Scientist: The target is large ribosomal subunit protein uL23, from the PVC group: MKNSADIIKKVLLSEKGMILSEEQNKYMFSVAMDANKVEIKRAVEELFNVRVMAVNTMRRKGKKKRLRTARYGMTAASKRAVVTLHADDSINLI

The starting minibinder is: SEEEEERRKVLEVIENARKVREEAKRVVEKGKGEAARKRLKKILKQLRQIYNFLSIDRDYIPEDKLEELEDLKEFIEELQEVIDNQ

This is the structural model for those sequences.
């Protein structure tokens, strides 16, 4: 069984790329590439003591990046999850 | 940059944790009855959420602020005891 900290890598508070809406009670996380929705739901519920109603995942492709020598390379791919909480629950960090 | 922005946000969360702890202290000192107990439980839940966030984002906490994370953990444990002993 994977540890919740191995599944949830970051809570994304960025003003851009957030689908967060105070009215929609949605929160965005950076998650392990191999995490599935069930694992993400469990991890968020354990870490933040909230009830998760839905999980939507999206994979972000790495970007083309020239290395220091003008050789081609790719930044690492990442996976994000938008987690919808029960209306009575919230994650209040600020 | 994204890393600098994340560090700034971590600092904002740390500062909010200080403000929330001060609110908890005021409620413990001046609050009465079940309303105070309910507010303390909400504060405790928020502080635990903050602690877990900071623990996940630990790499972005400046070294001179790492003691704050331990202080927060101790405060959470003490607040839990206050609530349990009411």
């Amino acid at each position: 069984m994977k540890n919740s900290a191995d599944i949830i890598k970051k809570v994304l508070l960025s003003e851009k790329g957030m689908i967060l809406s105070e009215e929609q009670n949605k929160y965005m996380f950076s998650v392990a590439m191999d995490a599935n929705k069930v694992e993400i739901k469990r991890a968020v519920e354990e870490l933040f003591n909230v009830r998760v109603m839905a999980v939507n995942t999206m994979r972000r492709k790495g970007k083309k990046k020239r290395l220091r020598t003008a050789r081609y390379g790719m930044t690492a791919a990442s996976k994000r999850a938008v987690v919808t909480l029960h209306a009575d629950d919230s994650i209040n960090l600020i | 940059s994204e890393e600098e922005e994340e560090r700034r946000k971590v600092l904002e969360v740390i500062e909010n944790a200080r403000k929330v702890r001060e609110e908890a202290k005021r409620v413990v000192e001046k609050g009465k009855g079940e309303a105070a107990r309910k507010r303390l439980k909400k504060i405790l839940k928020q502080l635990r959420q903050i602690y877990n966030f900071l623990s996940i984002d630990r790499d972005y906490i400046p070294e001179d602020k790492l003691e704050e994370l331990e202080d927060l953990k101790e405060f959470i444990e003490e607040l839990q005891e206050v609530i349990d002993n009411q």

Colleague: All structures and binding changes here are computed predictions, with nothing measured at the bench.

Scientist: What happens with Q46L and I56R in the binder's second helix?

Colleague: They bring a large predicted loss. In the starting design, our template, Gln46 hydrogen-bonds to the backbone of target Asn92, and Ile56 rests against target Lys9. Leucine cannot make that bond, and arginine puts a positive charge near a lysine. Either could hurt, but the mutant cannot be placed reliably on the target.

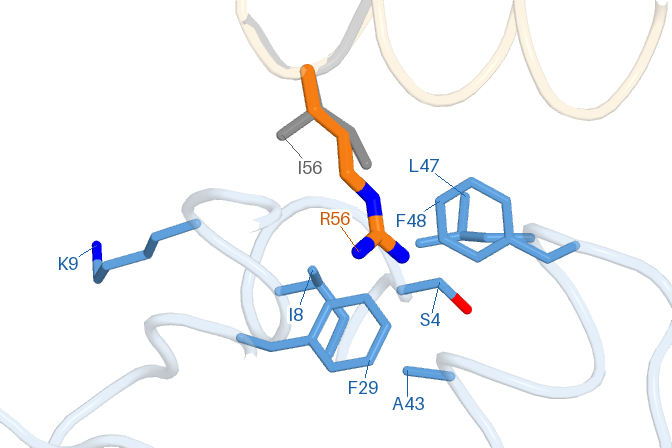
I56R overlaid on the template's pose near target Lys9 and Phe48, with the old side chain gray, the new one orange and target residues blue. Throughout, dashed lines are the polar contacts of just the one model drawn; some don't hold up in repeat predictions, and the text doesn't count them.

Scientist: And E12Y with N16I, in the first helix?

Colleague: Again the predicted loss is large, and the binding arrangement is uncertain. Binder Glu12 only grazes target Ile94, while Asn16 lies against it and hydrogen-bonds to the backbone of target Leu93. Isoleucine's side chain cannot keep that bond, though the bulky tyrosine may also contribute.

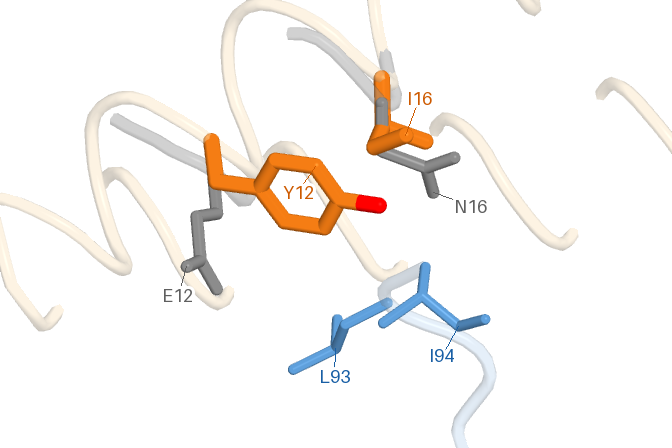
N16I and E12Y beside target Leu93 and Ile94.

Scientist: How about K9S with Q49E?

Colleague: A large predicted loss, with no dependable model of the complex. Binder Lys9 bonds to the backbone of target Leu13, probably beyond serine's reach. Binder Gln49 bonds to the backbones of target Phe48, Ser90 and Asn92. Glutamate has a similar shape but cannot donate hydrogen bonds, so it may break that network.

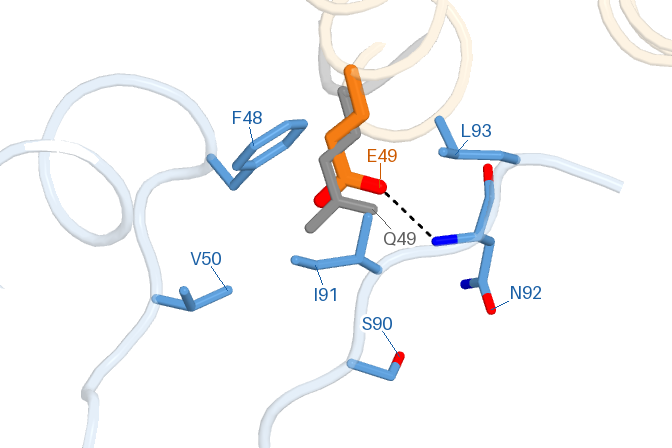
Q49E among target Phe48, Ser90, Ile91 and Asn92.

Scientist: What do K9F and N52Q do?

Colleague: They give a predicted gain, and this mutant becomes the template. Binder Phe9 trades lysine's backbone bond for hydrophobic contact with target Met18, Leu93 and Ile94. Binder Gln52 gives up asparagine's bond to the backbone of target Leu47 but lies against both Leu47 and Phe48, and binder Ile56 now reaches that phenylalanine too. Covering more nonpolar surface plausibly helps, though neither edit can take the credit alone.

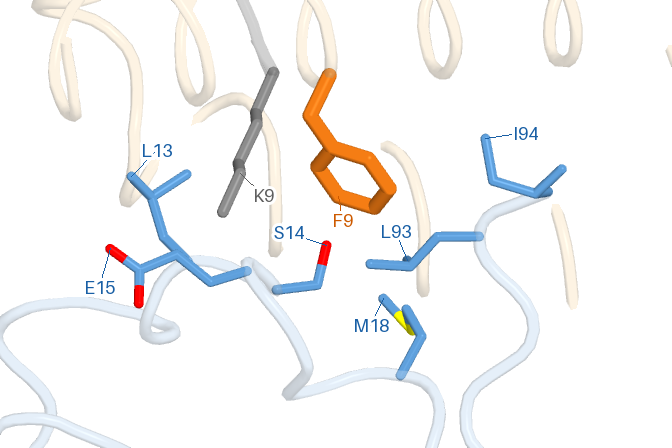
K9F near target Leu13, Met18, Leu93 and Ile94.

Scientist: Suppose we add N16F and K45T.

Colleague: The prediction is a large loss, with no trustworthy placement. Phenylalanine removes binder Asn16's bond to the target Leu93 backbone, and threonine is probably too short to copy binder Lys45's bond to the target Asn49 backbone. Both mutants replacing Asn16 fare badly, but each carries another edit.

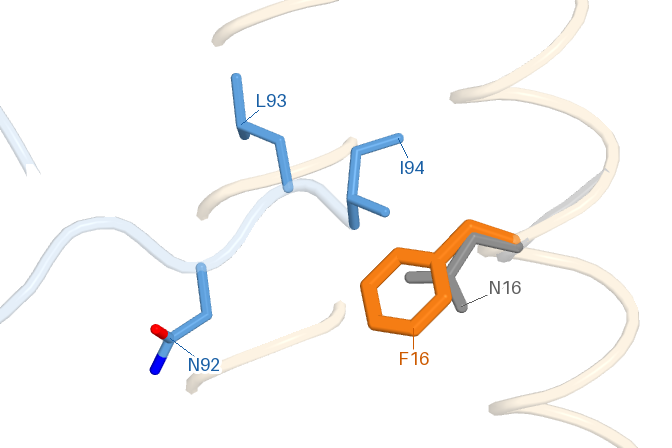
N16F superimposed on the template's pose near target Asn92, Leu93 and Ile94.

Scientist: What about Q46K alone?

Colleague: That is a predicted loss. Binder Lys46 still lies against target Asn92, but glutamine's hydrogen bond to its backbone is gone. The amide's bonding therefore seems to matter, beyond simply filling the space.

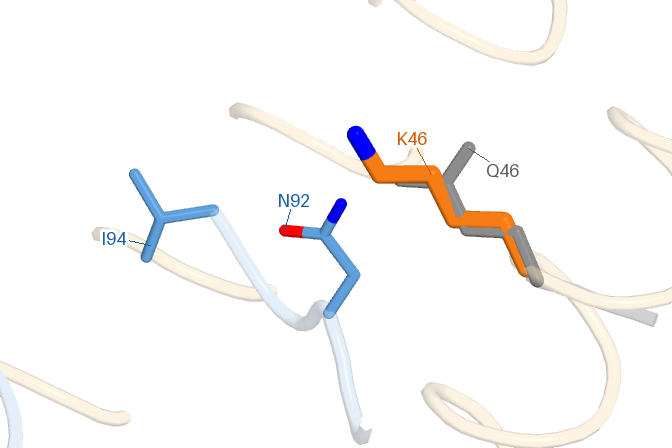
Q46K beside target Asn92 and Ile94.

Scientist: And F9W together with Q46L?

Colleague: The pair produces a large predicted loss and leaves the docking unresolved. Tryptophan may be too big for binder Phe9's place among target Met18, Leu93 and Ile94. However, Leu46 also removes the bond to target Asn92, so I cannot single out the larger ring.

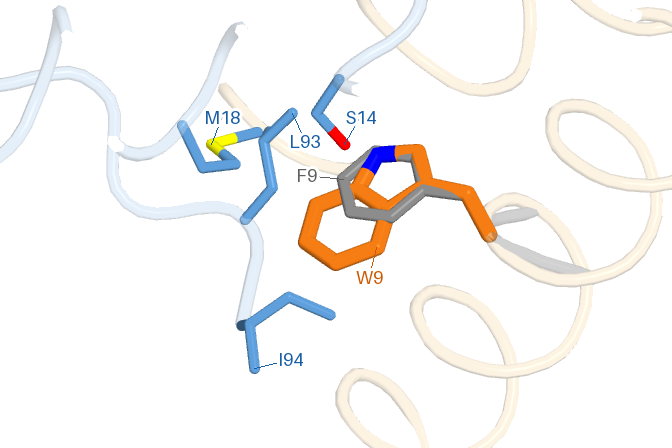
F9W laid over the template's pose near target Met18, Leu93 and Ile94.

Scientist: How does D57Q fare, further along the second helix?

Colleague: It yields a predicted gain and joins the template. Binder Asp57 only brushes target Lys10 and Val11, whereas Gln57 lies along Lys10 and hydrogen-bonds to the Val11 backbone. The longer side chain, which can donate a hydrogen bond, seems better suited to this target strand.

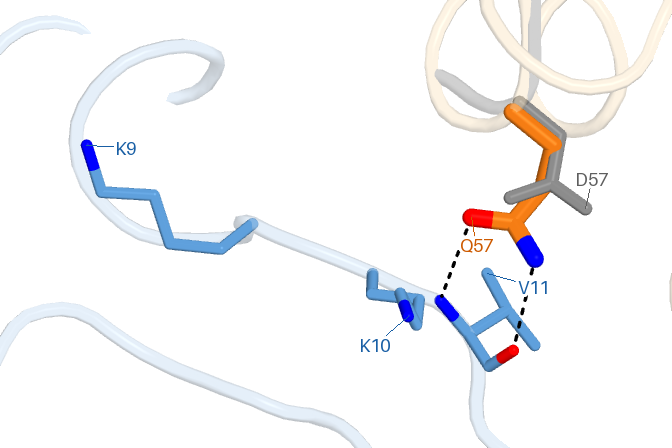
D57Q beside target Lys9, Lys10 and Val11.

Scientist: Does E5Q change anything?

Colleague: Predicted binding stays about level, so we keep the template. Binder Glu5 has no lasting target contact, and glutamine merely skims target Ser14 and Glu15. Binder Glu12 also loses its contact with target Ile94. Removing this charge apparently offers little by itself.

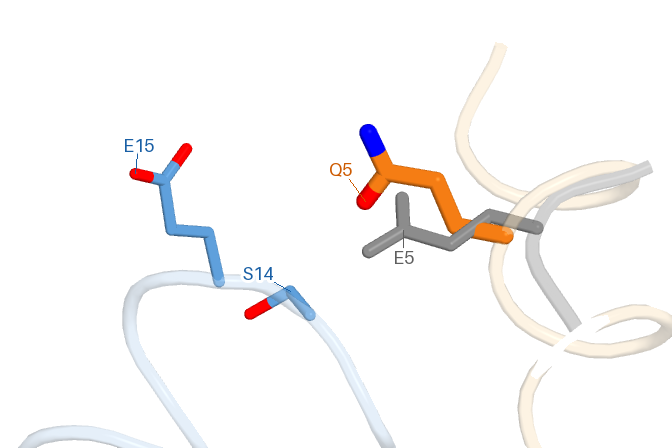
E5Q near target Ser14 and Glu15.

Scientist: What about K45M?

Colleague: There is no appreciable predicted change, and the template stands. Binder Met45 leans against target Asn49 where lysine bonded to its backbone. That bond appears dispensable, at least with methionine in its place.

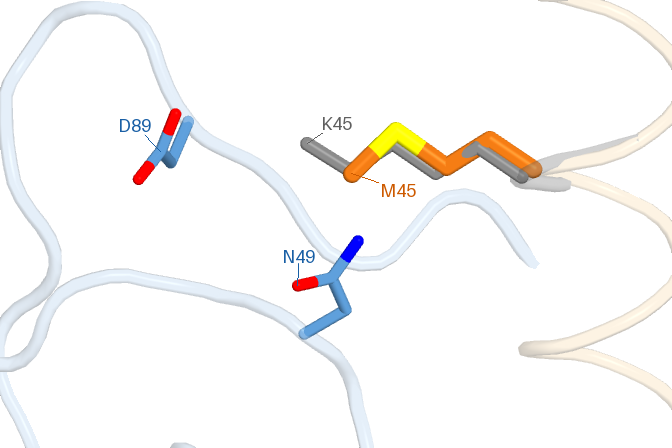
K45M near target Asn49 and Asp89.

Scientist: And F9Q with K45D?

Colleague: Together they are neutral in the prediction, and neither is kept. Binder Gln9 touches only target Leu13, dropping phenylalanine's contacts with Met18, Leu93 and Ile94. Binder Asp45 makes no stable contact, and binder Val13 leaves target Leu93. The contacts don't explain why this costs so little, but both positions seem tolerant in this template.

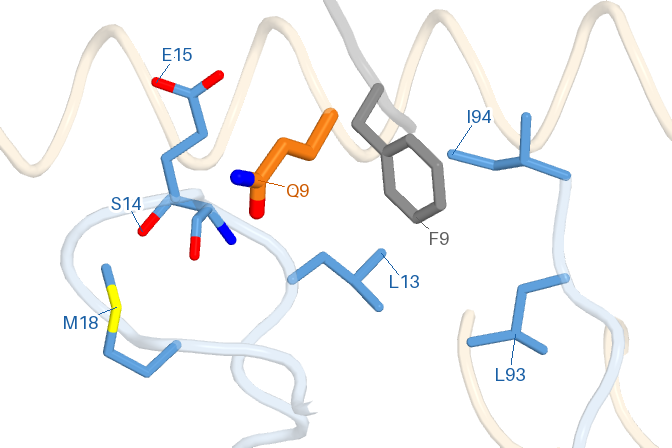
F9Q near target Leu13, Met18, Leu93 and Ile94.

Scientist: What comes of F53L and I56Q?

Colleague: A large predicted loss, without a convincing bound arrangement. Binder Phe53 spans target Val11 and Leu93, while binder Ile56 meets target Lys10, Val11 and Phe48. Shrinking one and making the other polar probably weakens this hydrophobic center, although I cannot separate their effects.

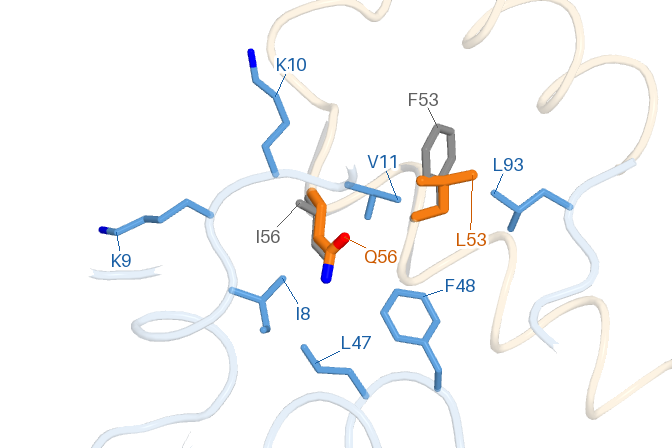
I56Q and F53L overlaid on the template's pose near target Val11, Phe48 and Leu93.

Scientist: How about Q49W with I50V?

Colleague: Here too the predicted loss is large and the placement unreliable. Tryptophan is unlikely to reproduce binder Gln49's backbone bonds or its fit against target Phe48 and Ile91. Valine also trims binder Ile50, which touches target Leu93. I suspect the glutamine matters more, but no mutant isolates it.

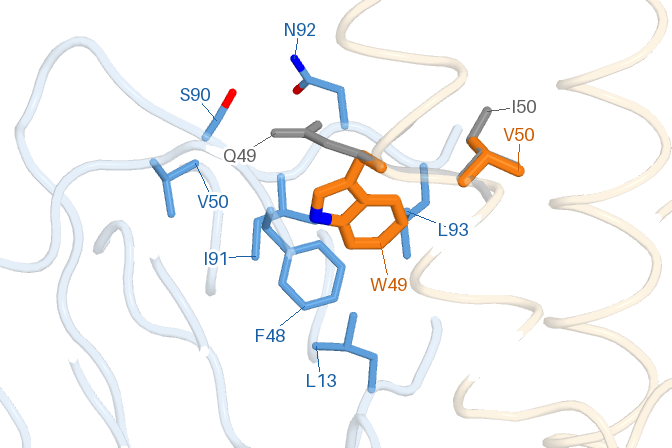
Q49W and I50V superimposed on the template's pose near target Phe48, Ile91 and Leu93.

Scientist: What does Q52L do by itself?

Colleague: It causes a large predicted loss. Binder Leu52 touches target Leu47 and Phe48, just as glutamine does, yet binder Ile56 loses target Phe48 and binder Glu12 loses target Ile94. Perhaps the branched side chain shifts how the helices sit, though the contacts don't fully explain the drop. Hydrophobic neighbors do not guarantee that a more hydrophobic residue will help.

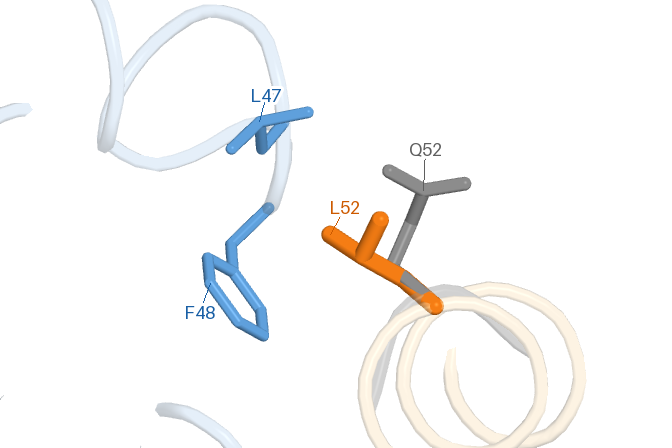
Q52L against target Leu47 and Phe48.

Scientist: And F9L with I50Y?

Colleague: The prediction hardly moves, so the template stays. Binder Leu9 keeps only target Leu13, while Tyr50 meets target Leu93 as isoleucine did. Binder Asn16 and Gln46 stop resting against target Ile94 and Asn92, respectively, but keep their hydrogen bonds. Position 50 seems to have room for a ring, and Phe9 again looks replaceable.

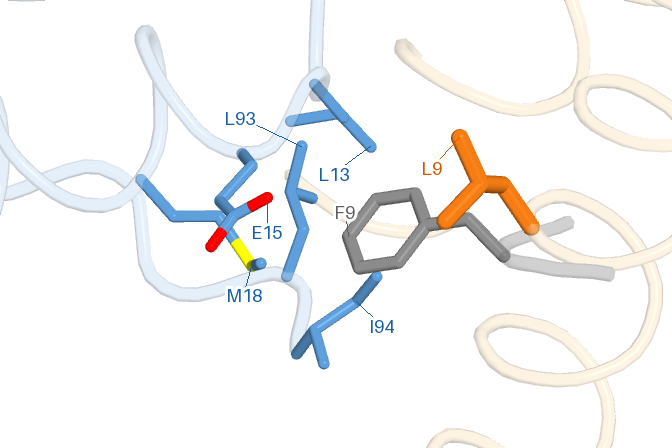
F9L near target Leu13, Met18 and Leu93.

Scientist: What happens with E12Q and I56T?

Colleague: They lead to a large predicted loss. Binder Gln12 swaps contact with target Ile94 for a hydrogen bond to target Glu15, and binder Phe9 picks up target Ser14 and Glu15. But Thr56 only grazes the target strand from Lys9 to Val11 and misses Phe48, while binder Lys45 loses its backbone bond. Every polar replacement for Ile56 accompanies a large loss, suggesting a need for nonpolar bulk, though none comes alone.

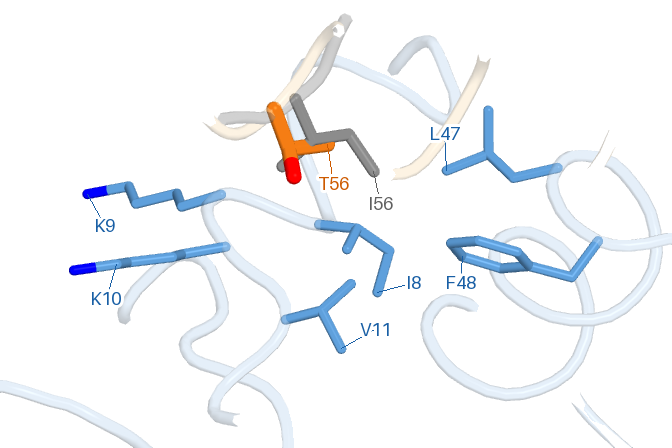
I56T near target Lys10, Val11 and Phe48.

Scientist: How do E5R and E6M fare?

Colleague: They deliver a predicted gain, and both enter the template. Binder Arg5 reaches the backbone of target Ser14, which glutamate did not. Binder Met6 exchanges a salt bridge with target Lys10 for hydrophobic contact with Leu13. Binder Gln57 and Tyr60 also let go of target Lys10, and binder Glu12 leaves target Ile94. The new hold on the target loop seems to outweigh all this, though either edit could be responsible.

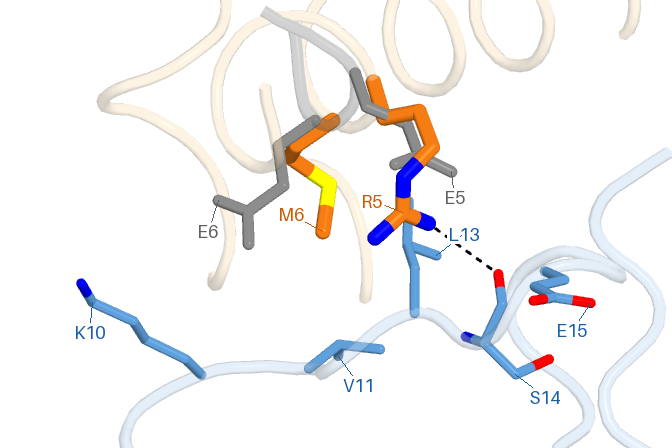
E6M and E5R near target Lys10, Leu13 and Ser14.

Scientist: Which design is best overall?

Colleague: That one, carrying E5R, E6M, K9F, N52Q and D57Q. It shows a large predicted gain over the start, with a confidently modelled interface. Its sequence is: SEEERMRRFVLEVIENARKVREEAKRVVEKGKGEAARKRLKKILKQLRQIYQFLSIQRDYIPEDKLEELEDLKEFIEELQEVIDNQ

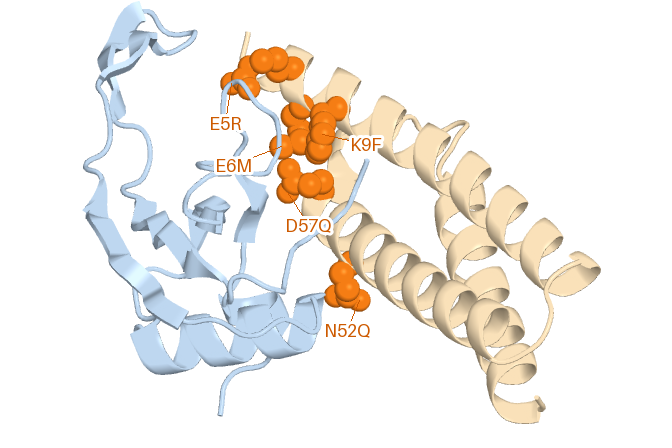
The final complex, with the target pale blue, the binder pale orange and side chains that differ from the start as orange spheres.

Scientist: So what does this target want from a binder?

Colleague: The predictions favor amide side chains that hydrogen-bond to the target's backbone, arranged around a hydrophobic center. On the binder, that means Gln46 for target Asn92, Gln57 for target Val11, and probably Gln49 for target Phe48, Ser90 and Asn92, plus Asn16 for target Leu93. Binder Phe53 and Ile56 supply nonpolar bulk over target Val11, Phe48 and Leu93, with Gln52 alongside. Arg5 and Met6 together suit the target loop at Leu13 and Ser14. Binder positions 9, 45 and 50 appear more forgiving.

The predictions argue most directly against lysine at binder position 46 and leucine at 52. On evidence from paired edits, they also discourage replacing Asn16 or Gln49, shrinking Phe53, or making position 56 polar.